# A nanobody against a bacterial RidA family protein

The target was a bacterial RidA family protein: MSQAVRIGRQVYLSGQVALDERGEKVGPGDAEAQVRQIFRNIERLLEQAGAGLEDVALLTCYLTDAAHFPAYSAVKKEIFPGEAPAGTTVIVAGLLDPHFLLEVEVVASLD

The starting binder was a nanobody: QVQLQESGGGLVQAGGSLRLSCAASGSTSSIKESGWYRQAPGKQRELLASIDIFYYATYADSVKDRFTISRDNAKNTVYLQINSLKPEDTAVYYCNSITKRARQPPEDYWGQGTQVTVSS

The predicted pose of the binder on its target:
């Protein structure tokens, strides 16, 4: 499964979870640590596709519990000072691995 | 575009501690990584620690048990806590930040340095 797909000037990322670059799980029970790892993964994938965080158009966040939203919101504000990308945040019944407290998918535009 | 100002240096006795600060101003939203270096007289500048905007930190082996880098993105400030200081730690300490924008080359910015002097 591709982690990033570029079609023309648009970049689509597969949903990112708190796995580090070695595939190890990060931040058990720690929503803030998981959000920071997720955005680190996003930035790395965008760079590989010739994009950056400034090119993000849409963030879709899937939370396992509303209690994790404050951590997501705070870190997102740090990463996107000023004008944030478009966004959707929803509570889901669960993610495929219960370790992960949230998952974030990204669409970026190079325009 | 980015200006860096170090502070927190000074004279301290061996075994003491200092906290160095590096405040960034200007076009700070493009900063992706920051680090602390030091240079003693007659020696090459050496990297001590670095930290990215996601708070992931790395350390030189020589300092990993005594030094801690941290950052506060809201204040655009990076810190270096330097503990158990030895006379060998006497040096000018420099802050560095690396900016990166998509489709542009990265740029390095340096502060003017802050002197740390450790007396025996």
């Amino acid at each position: 499964m591709s982690q990033a797909v570029r079609i023309g000037r648009q970049v689509y990322l597969s949903g990112q979870v708190a796995l580090d670059e070695r595939g190890e799980k990060v931040g058990p029970g720690d929503a803030e640590a998981q959000v920071r790892q997720i955005f680190r993964n996003i930035e790395r994938l965008l760079e590989q596709a010739g994009a950056g965080l400034e090119d993000v158009a849409l963030l879709t966040c899937y939370l396992t519990d509303a209690a994790h939203f404050p951590a997501y919101s705070a870190v997102k504000k740090e990463i996107f000072p000023g004008e944030a990308p478009a966004g959707t945040t929803v509570i889901v019944a669960g993610l495929l691995d219960p370790h992960f407290l949230l998952e974030v998918e990204v669409v970026a535009s190079l325009d | 575009q980015v200006q860096l100002q170090e502070s927190g240096g000074g004279l301290v006795q061996a075994g003491g501690s200092l906290r160095l600060s590096c405040a960034a101003s200007g076009s700070t939203s493009s900063i992706k990584e920051s680090g602390w270096y030091r240079q003693a007289p007659g020696k090459q500048r050496e990297l001590l620690a670095s930290i990215d905007i996601f708070y992931y930190a790395t350390y030189a082996d020589s300092v990993k048990d005594r030094f801690t880098i941290s950052r506060d993105n809201a204040k655009n400030t990076v810190y270096l806590q330097i503990n158990s200081l030895k006379p060998e730690d006497t040096a000018v300490y420099y802050c560095n930040s690396i900016t990166k924008r998509a489709r542009q080359p990265p740029e390095d910015y340096w502060g003017q340095g802050t002197q740390v002097t450790v007396s025996s």

Every structure and every change in binding described here was computed, not measured.

## CDR3 and CDR2 at the target surface

The first mutant carried Ala102Tyr in the binder's CDR3, and according to the prediction it was worse at holding the target. Ala102 had rested against target Ala51 and made a backbone hydrogen bond to target Glu54. With tyrosine, the binder could not be placed reliably. A close backbone approach may leave little room for an aromatic ring. The starting design remained the baseline.

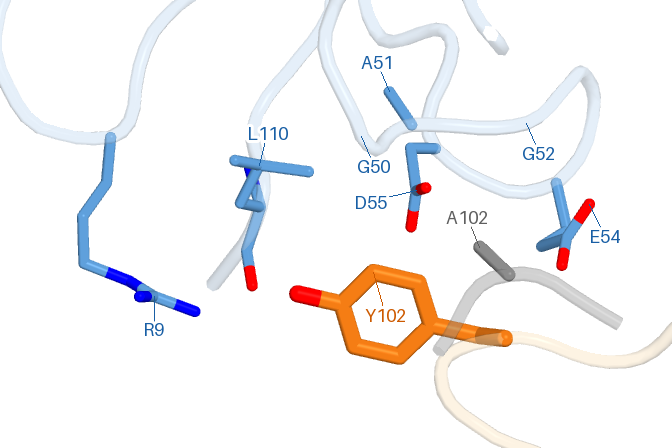
Ala102Tyr laid onto the earlier pose, with the old side chain gray, the new one orange and target residues, including Ala51, Glu54 and Asp55, blue. Here and below, any dashes link polar atoms that lie close in one sampled model; the discussion ignores those that don't recur across predictions.

For Asp52Gly in CDR2, the computation gave weaker binding. Asp52 had formed a salt bridge with Arg40 on a target helix, and the mutant had no dependable pose. Glycine removes the carboxylate and loosens the backbone, either of which could have contributed. Aspartate was kept.

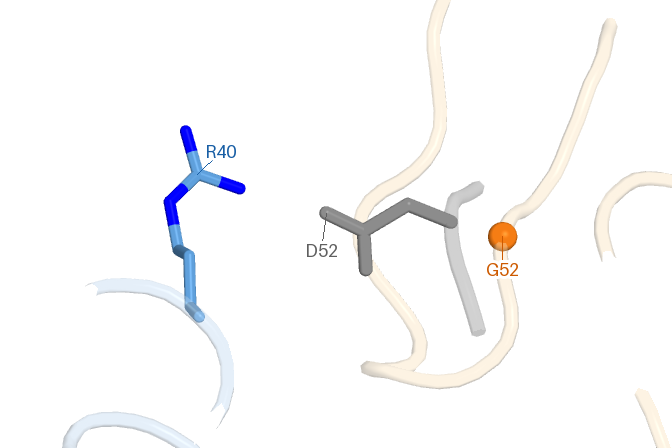
Asp52Gly beside target Arg40.

Together, Ser30Phe in CDR1 and Tyr55Arg in CDR2 increased the binder's predicted affinity. Ser30 had made no lasting contact, whereas Phe30 grazed target Glu54. Arg55 lay against target Arg36, as the tyrosine had, and added salt bridges to target Glu32 and Glu78, which plausibly offset the repulsion between the neighbouring arginines. Binder Ile53 also gained contact with target Ile79. Neither mutation could be credited alone from this comparison, and both entered the baseline.

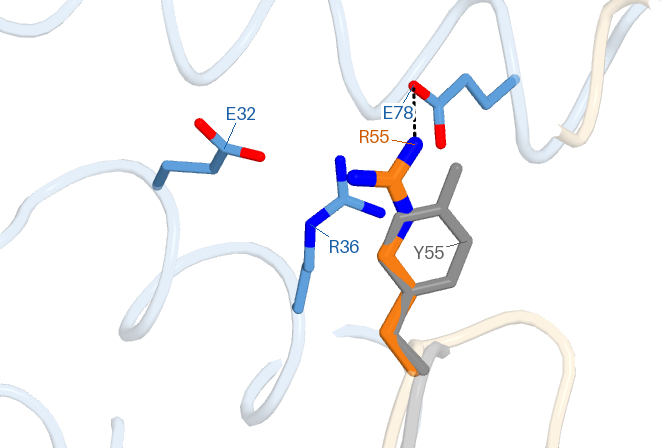
Tyr55Arg with target Glu32, Arg36 and Glu78.

## CDR2 and the patch around target Ile79

With Asp52Thr and Phe54Leu introduced, binding was expected to weaken greatly. In the baseline, Asp52 paired with target Arg40, while Phe54 nestled among target Arg36, Phe39, Arg40, Glu43, Leu53 and Ile79. No credible arrangement emerged for the mutant. A charge pair and a broad nonpolar contact had been altered at once, so their shares of the loss were unclear. Neither mutation was retained.

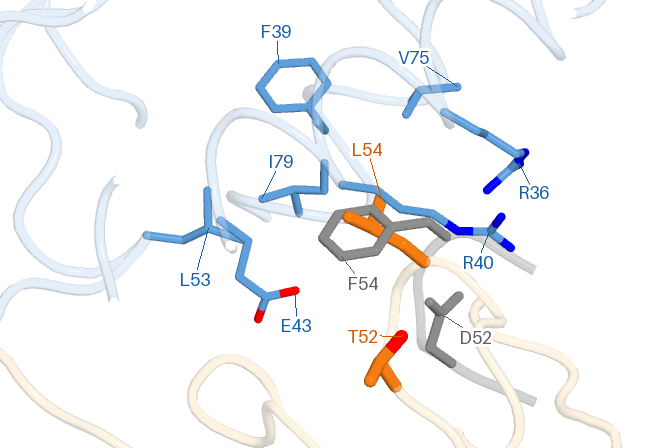
Asp52Thr and Phe54Leu with nearby target residues, including Phe39, Arg40, Leu53 and Ile79.

Carrying Phe54Leu alone, the modelled complex appeared far less stable than the baseline. Its pose was again uncertain, even with Asp52 intact, so replacing the ring was enough for a large loss. Leucine is hydrophobic too, but it is smaller and branched, and probably could not span both the nonpolar residues and the stems of the charged side chains on the target helices. Phe54 stayed.

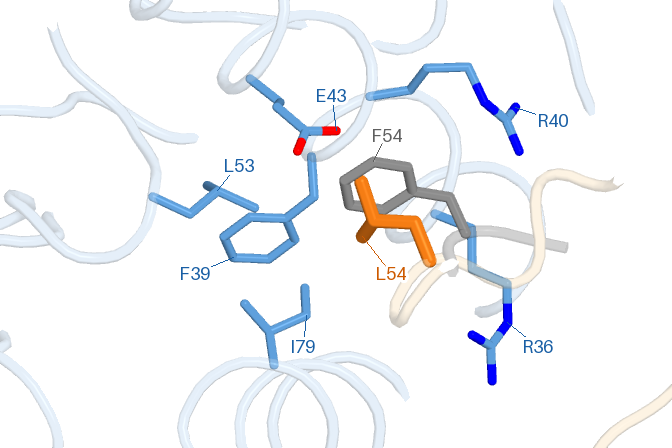
Phe54Leu among target Arg36, Phe39, Arg40, Glu43, Leu53 and Ile79.

Ile53Met, according to the prediction, made the binder better at holding the target. Isoleucine had leaned on target Ile79; methionine kept that contact and also reached target Leu53. Its longer, unbranched side chain seemed able to cover more of the hydrophobic patch that binder Phe54 also used. Met53 joined the baseline.

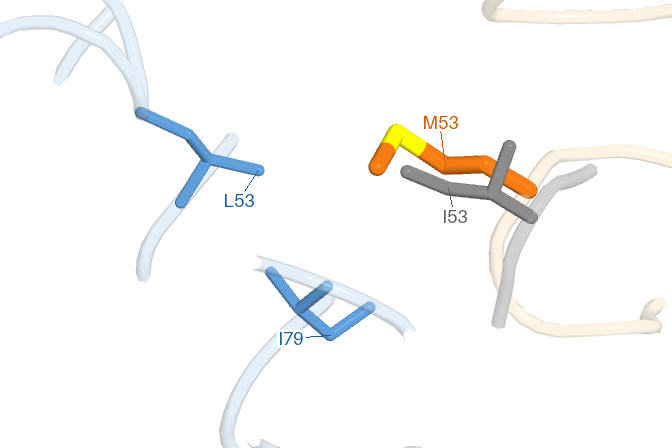
Ile53Met with target Leu53 and Ile79.

## The polar rim of the site

Computed binding for Arg55Lys was essentially unaltered. Lysine still lay along target Arg36, close to its like charge, but the salt bridge to target Glu78 was gone, as was the contact between binder Met53 and target Ile79. The contacts did not explain why these losses cost so little. With no gain, the baseline kept arginine.

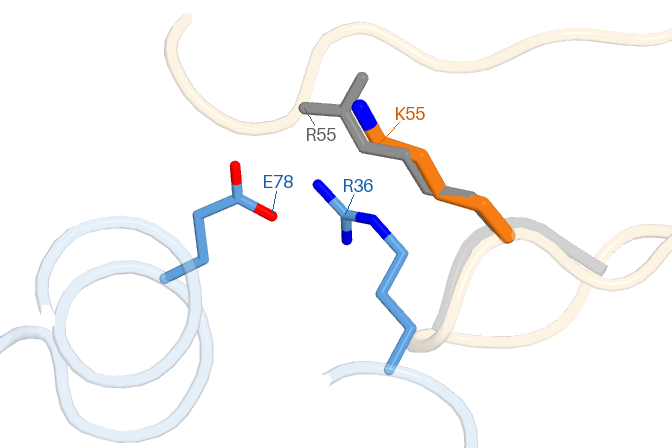
Arg55Lys with target Arg36 and Glu78.

The combination of Tyr56Asn in CDR2 and Lys100Arg in CDR3 sharply decreased predicted affinity. Tyr56 had hydrogen bonded to target Gln37 and lain against target Arg40, while Lys100 only brushed target Glu47. The mutant could not be positioned with confidence. Loss of the ring was a reasonable suspect, since asparagine offers much less surface, but an effect of Arg100 could not be excluded. Both mutations were dropped.

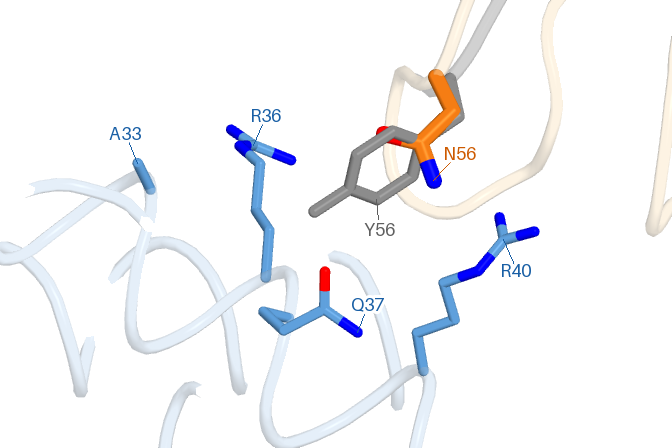
Tyr56Asn with target Ala33, Arg36, Gln37 and Arg40.

When Phe30Gly was introduced into CDR1, binding was predicted to weaken. In this baseline the ring rested on target Glu54, and glycine made no persistent contact in its place. The methylene groups of a glutamate offer some nonpolar surface, so the ring probably supplied useful packing, although glycine may also have made the loop more mobile. Phe30 was retained.

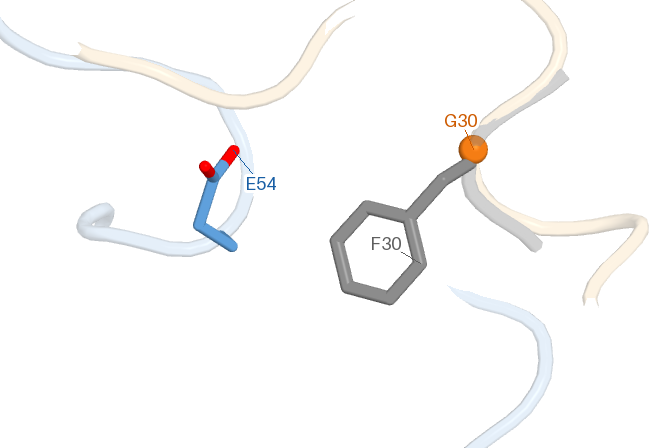
Phe30Gly beside target Glu54.

With Ser29Asp in CDR1 and Arg103Asn in CDR3, the computed complex looked much less stable than the baseline. Ser29 had made only glancing contact with target Pro81. Arg103 had done more, donating a hydrogen bond to the backbone of target Gly50 and forming a salt bridge with target Asp55. A short, neutral asparagine was unlikely to do both, but the mutant gave no trustworthy pose and the two effects were not separated. It was set aside.

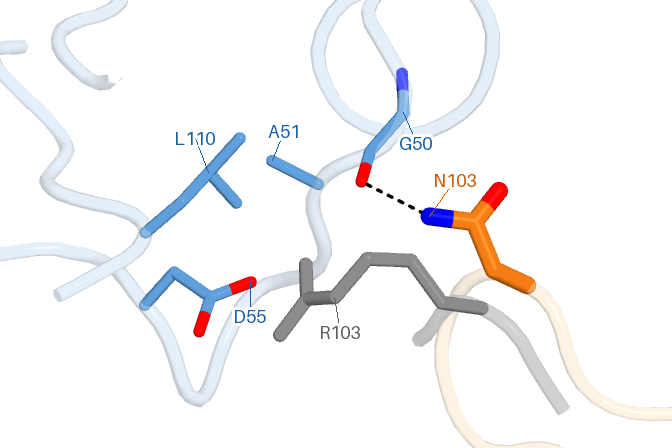
Arg103Asn with target Gly50, Ala51, Asp55 and Leu110.

By the prediction, Tyr56Gln left the binder no better or worse at holding the target. Glutamine preserved the packing against target Arg40 and exchanged the hydrogen bond to target Gln37 for one to Arg40 itself. An aromatic ring thus seemed dispensable, provided the side chain could still lie along the arginine. Tyrosine remained in the baseline.

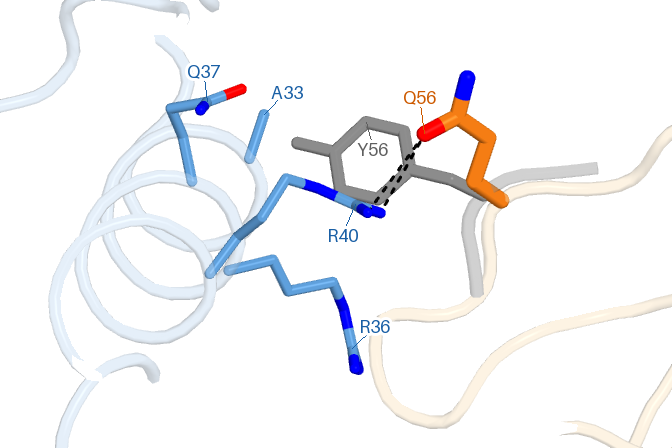
Tyr56Gln with target Ala33, Arg36, Gln37 and Arg40.

The calculation for Arg103Lys returned far weaker binding. Although the positive charge was conserved, no reliable pose was found. Arginine's flat guanidinium group donates hydrogen bonds in several directions, which presumably let it engage the backbone of target Gly50 and the carboxylate of target Asp55 together. Lysine's shorter reach and compact amino group appeared a poor substitute, and Arg103 stayed.

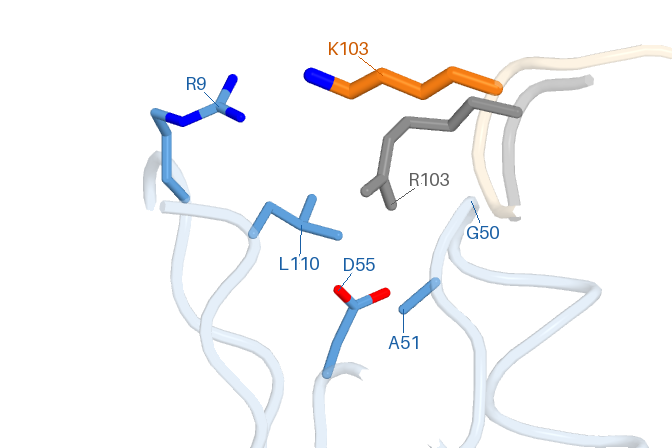
Arg103Lys with target Arg9, Gly50, Ala51, Asp55 and Leu110.

Within the binder, Phe30Leu together with Arg55Lys decreased modelled affinity. Leu30 failed to keep the ring's contact with target Glu54. Lys55 behaved much like arginine, lying against target Arg36 and this time retaining the salt bridge to target Glu78. Because Arg55Lys alone had been about neutral, the loss more likely came from position 30, where neither glycine nor leucine held on to the target. The baseline was unchanged.

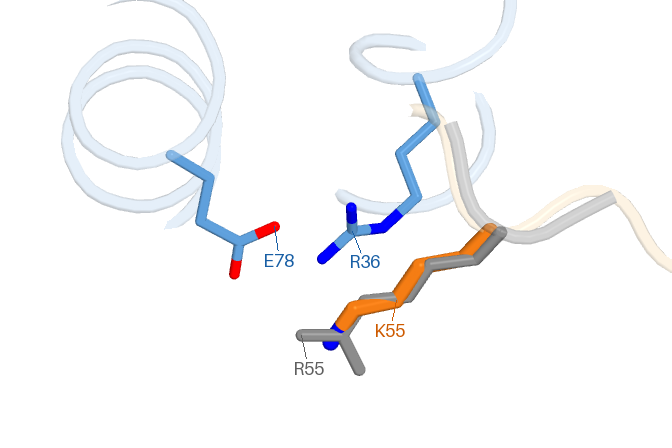
Arg55Lys in the double mutant, with target Arg36 and Glu78.

## The binder loops and the target helices

On introducing Asp52Gln and Arg55Asn, binding was expected to fall steeply. The original residues had formed salt bridges with target Arg40 and Glu78, respectively, and the mutant's placement was unresolved. Neutral amides can form hydrogen bonds but not ion pairs, so lost charge complementarity was a plausible cause, though it could not be assigned to either position. Neither mutation was carried forward.

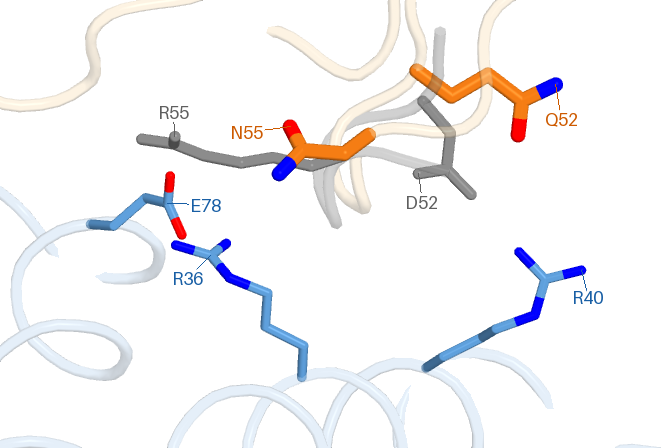
Asp52Gln and Arg55Asn with target Arg36, Arg40 and Glu78.

Bearing Met53Ala, the predicted complex appeared far less stable than the baseline. Methionine had covered target Leu53 and Ile79, whereas alanine scarcely reached Ile79. The order of preference at this position, methionine over isoleucine and far over alanine, suggested that reach across the hydrophobic patch mattered. Met53 was kept.

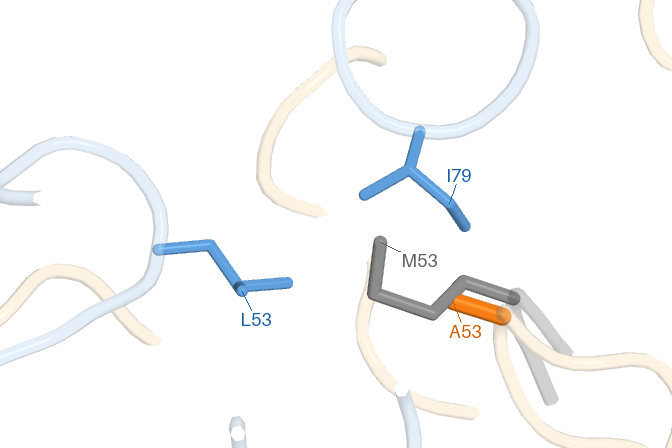
Met53Ala with target Leu53 and Ile79.

According to the prediction, Tyr56Phe improved the binder's hold on the target. Removing the hydroxyl ended the hydrogen bond to target Gln37, but the ring now lay against target Arg36 and Gln37 as well as Arg40. An exposed hydrogen bond competes with water and often yields little, so broader packing may have been worth more. This also fitted the neutral result with glutamine, which had moved the hydrogen bond without extending the packing. Phe56 entered the baseline.

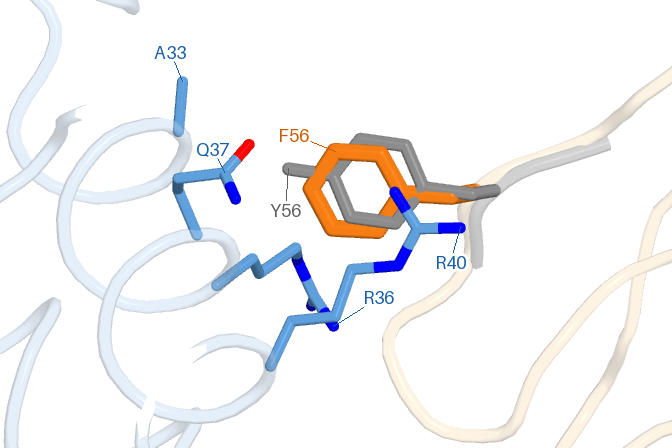
Tyr56Phe with target Ala33, Arg36, Gln37 and Arg40.

For Phe30Gly combined with Phe54Tyr, computed binding was far weaker. Gly30 again lost touch with target Glu54. Tyr54 kept most of the ring's neighbours and hydrogen bonded to target Glu43, but no longer met target Leu53. Binder Lys32 also gained a salt bridge to target Glu43. The new polar contacts evidently did not compensate. Phe30Gly alone had done less harm in an earlier baseline, hinting that the hydroxyl was also unwelcome, although Phe54Tyr was never tested alone. Both were discarded.

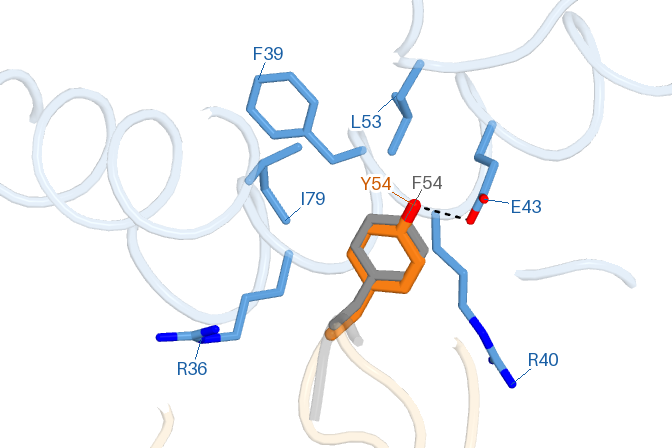
Phe54Tyr among target Arg36, Phe39, Arg40, Glu43, Leu53 and Ile79.

The Asp52Glu mutation decreased the binder's predicted affinity. Glutamate maintained the salt bridge with target Arg40 and even added packing against it, so the contacts did not account for the result. The extra methylene may have imposed strain or cost more flexibility on binding. Aspartate remained.

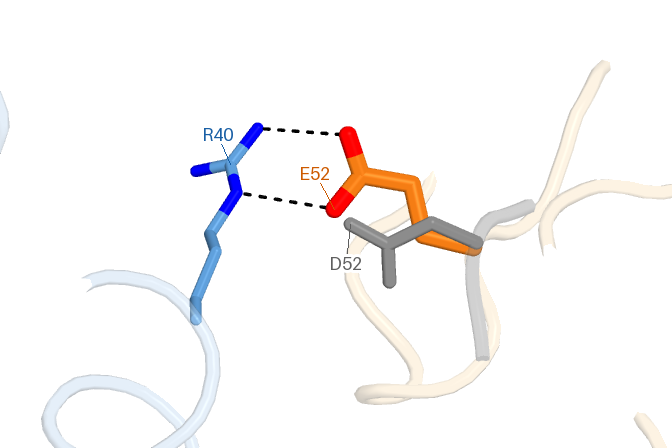
Asp52Glu beside target Arg40.

With Thr99Ser introduced into CDR3, binding was expected to stay about the same. Neither threonine nor serine made sustained contact with the target, so removing a methyl group presumably left the interface undisturbed. The baseline kept Thr99.

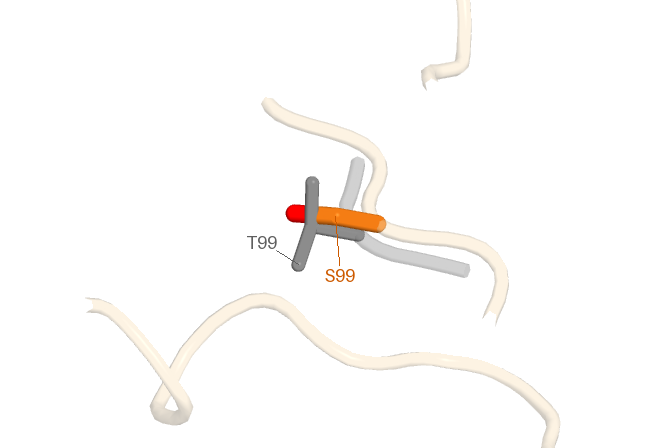
Thr99Ser, with no target residue near enough to be drawn.

## The interface as a whole

The best design carried Ser30Phe, Ile53Met, Tyr55Arg and Tyr56Phe. It was predicted to bind far better than the starting nanobody, and its interface was modelled with moderate confidence.

Its sequence was: QVQLQESGGGLVQAGGSLRLSCAASGSTSFIKESGWYRQAPGKQRELLASIDMFRFATYADSVKDRFTISRDNAKNTVYLQINSLKPEDTAVYYCNSITKRARQPPEDYWGQGTQVTVSS

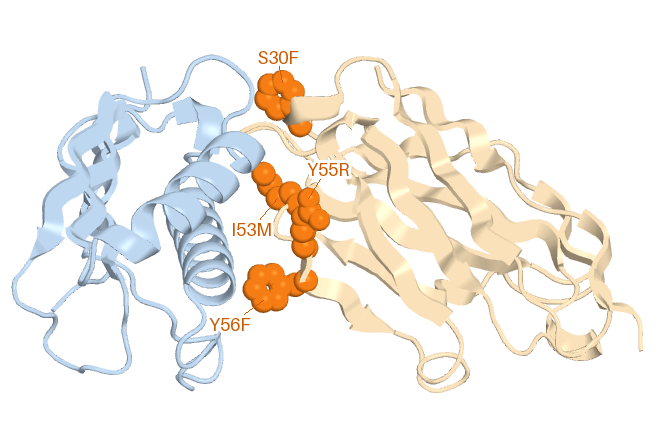
The whole final complex, with the target pale blue, the binder pale orange and the side chains that differ from the start as orange spheres.

The predictions favored a binder whose CDR2 laid nonpolar side chains across the target helices. Position 54 called for phenylalanine among target Phe39, Arg40, Glu43, Leu53 and Ile79, and position 53 for a long, flexible methionine reaching the last two. At position 56, phenylalanine along target Arg36, Gln37 and Arg40 did better than tyrosine or glutamine. In CDR1, another phenylalanine at position 30 was preferred against target Glu54.

Around this core, the predictions favored particular charged groups: a short aspartate at binder position 52 for target Arg40, and arginine at 103 for target Asp55 and the Gly50 backbone. Position 55, near target Glu78, accepted either arginine or lysine. Alanine suited the close approach of position 102 to target Ala51 and Glu54. Framework Asn73 also hydrogen bonded to target Glu78, but its importance was not tested.

The changes to avoid, on these predictions, were shrinking the side chains at binder positions 30, 53 and 54, putting a bulky ring at 102, and removing or lengthening the acid at 52. Conservative substitutions offered no safety: Phe54Leu, Arg103Lys and Asp52Glu each preserved hydrophobicity or charge yet weakened predicted binding, which suggested that this surface selects for shape and reach as well.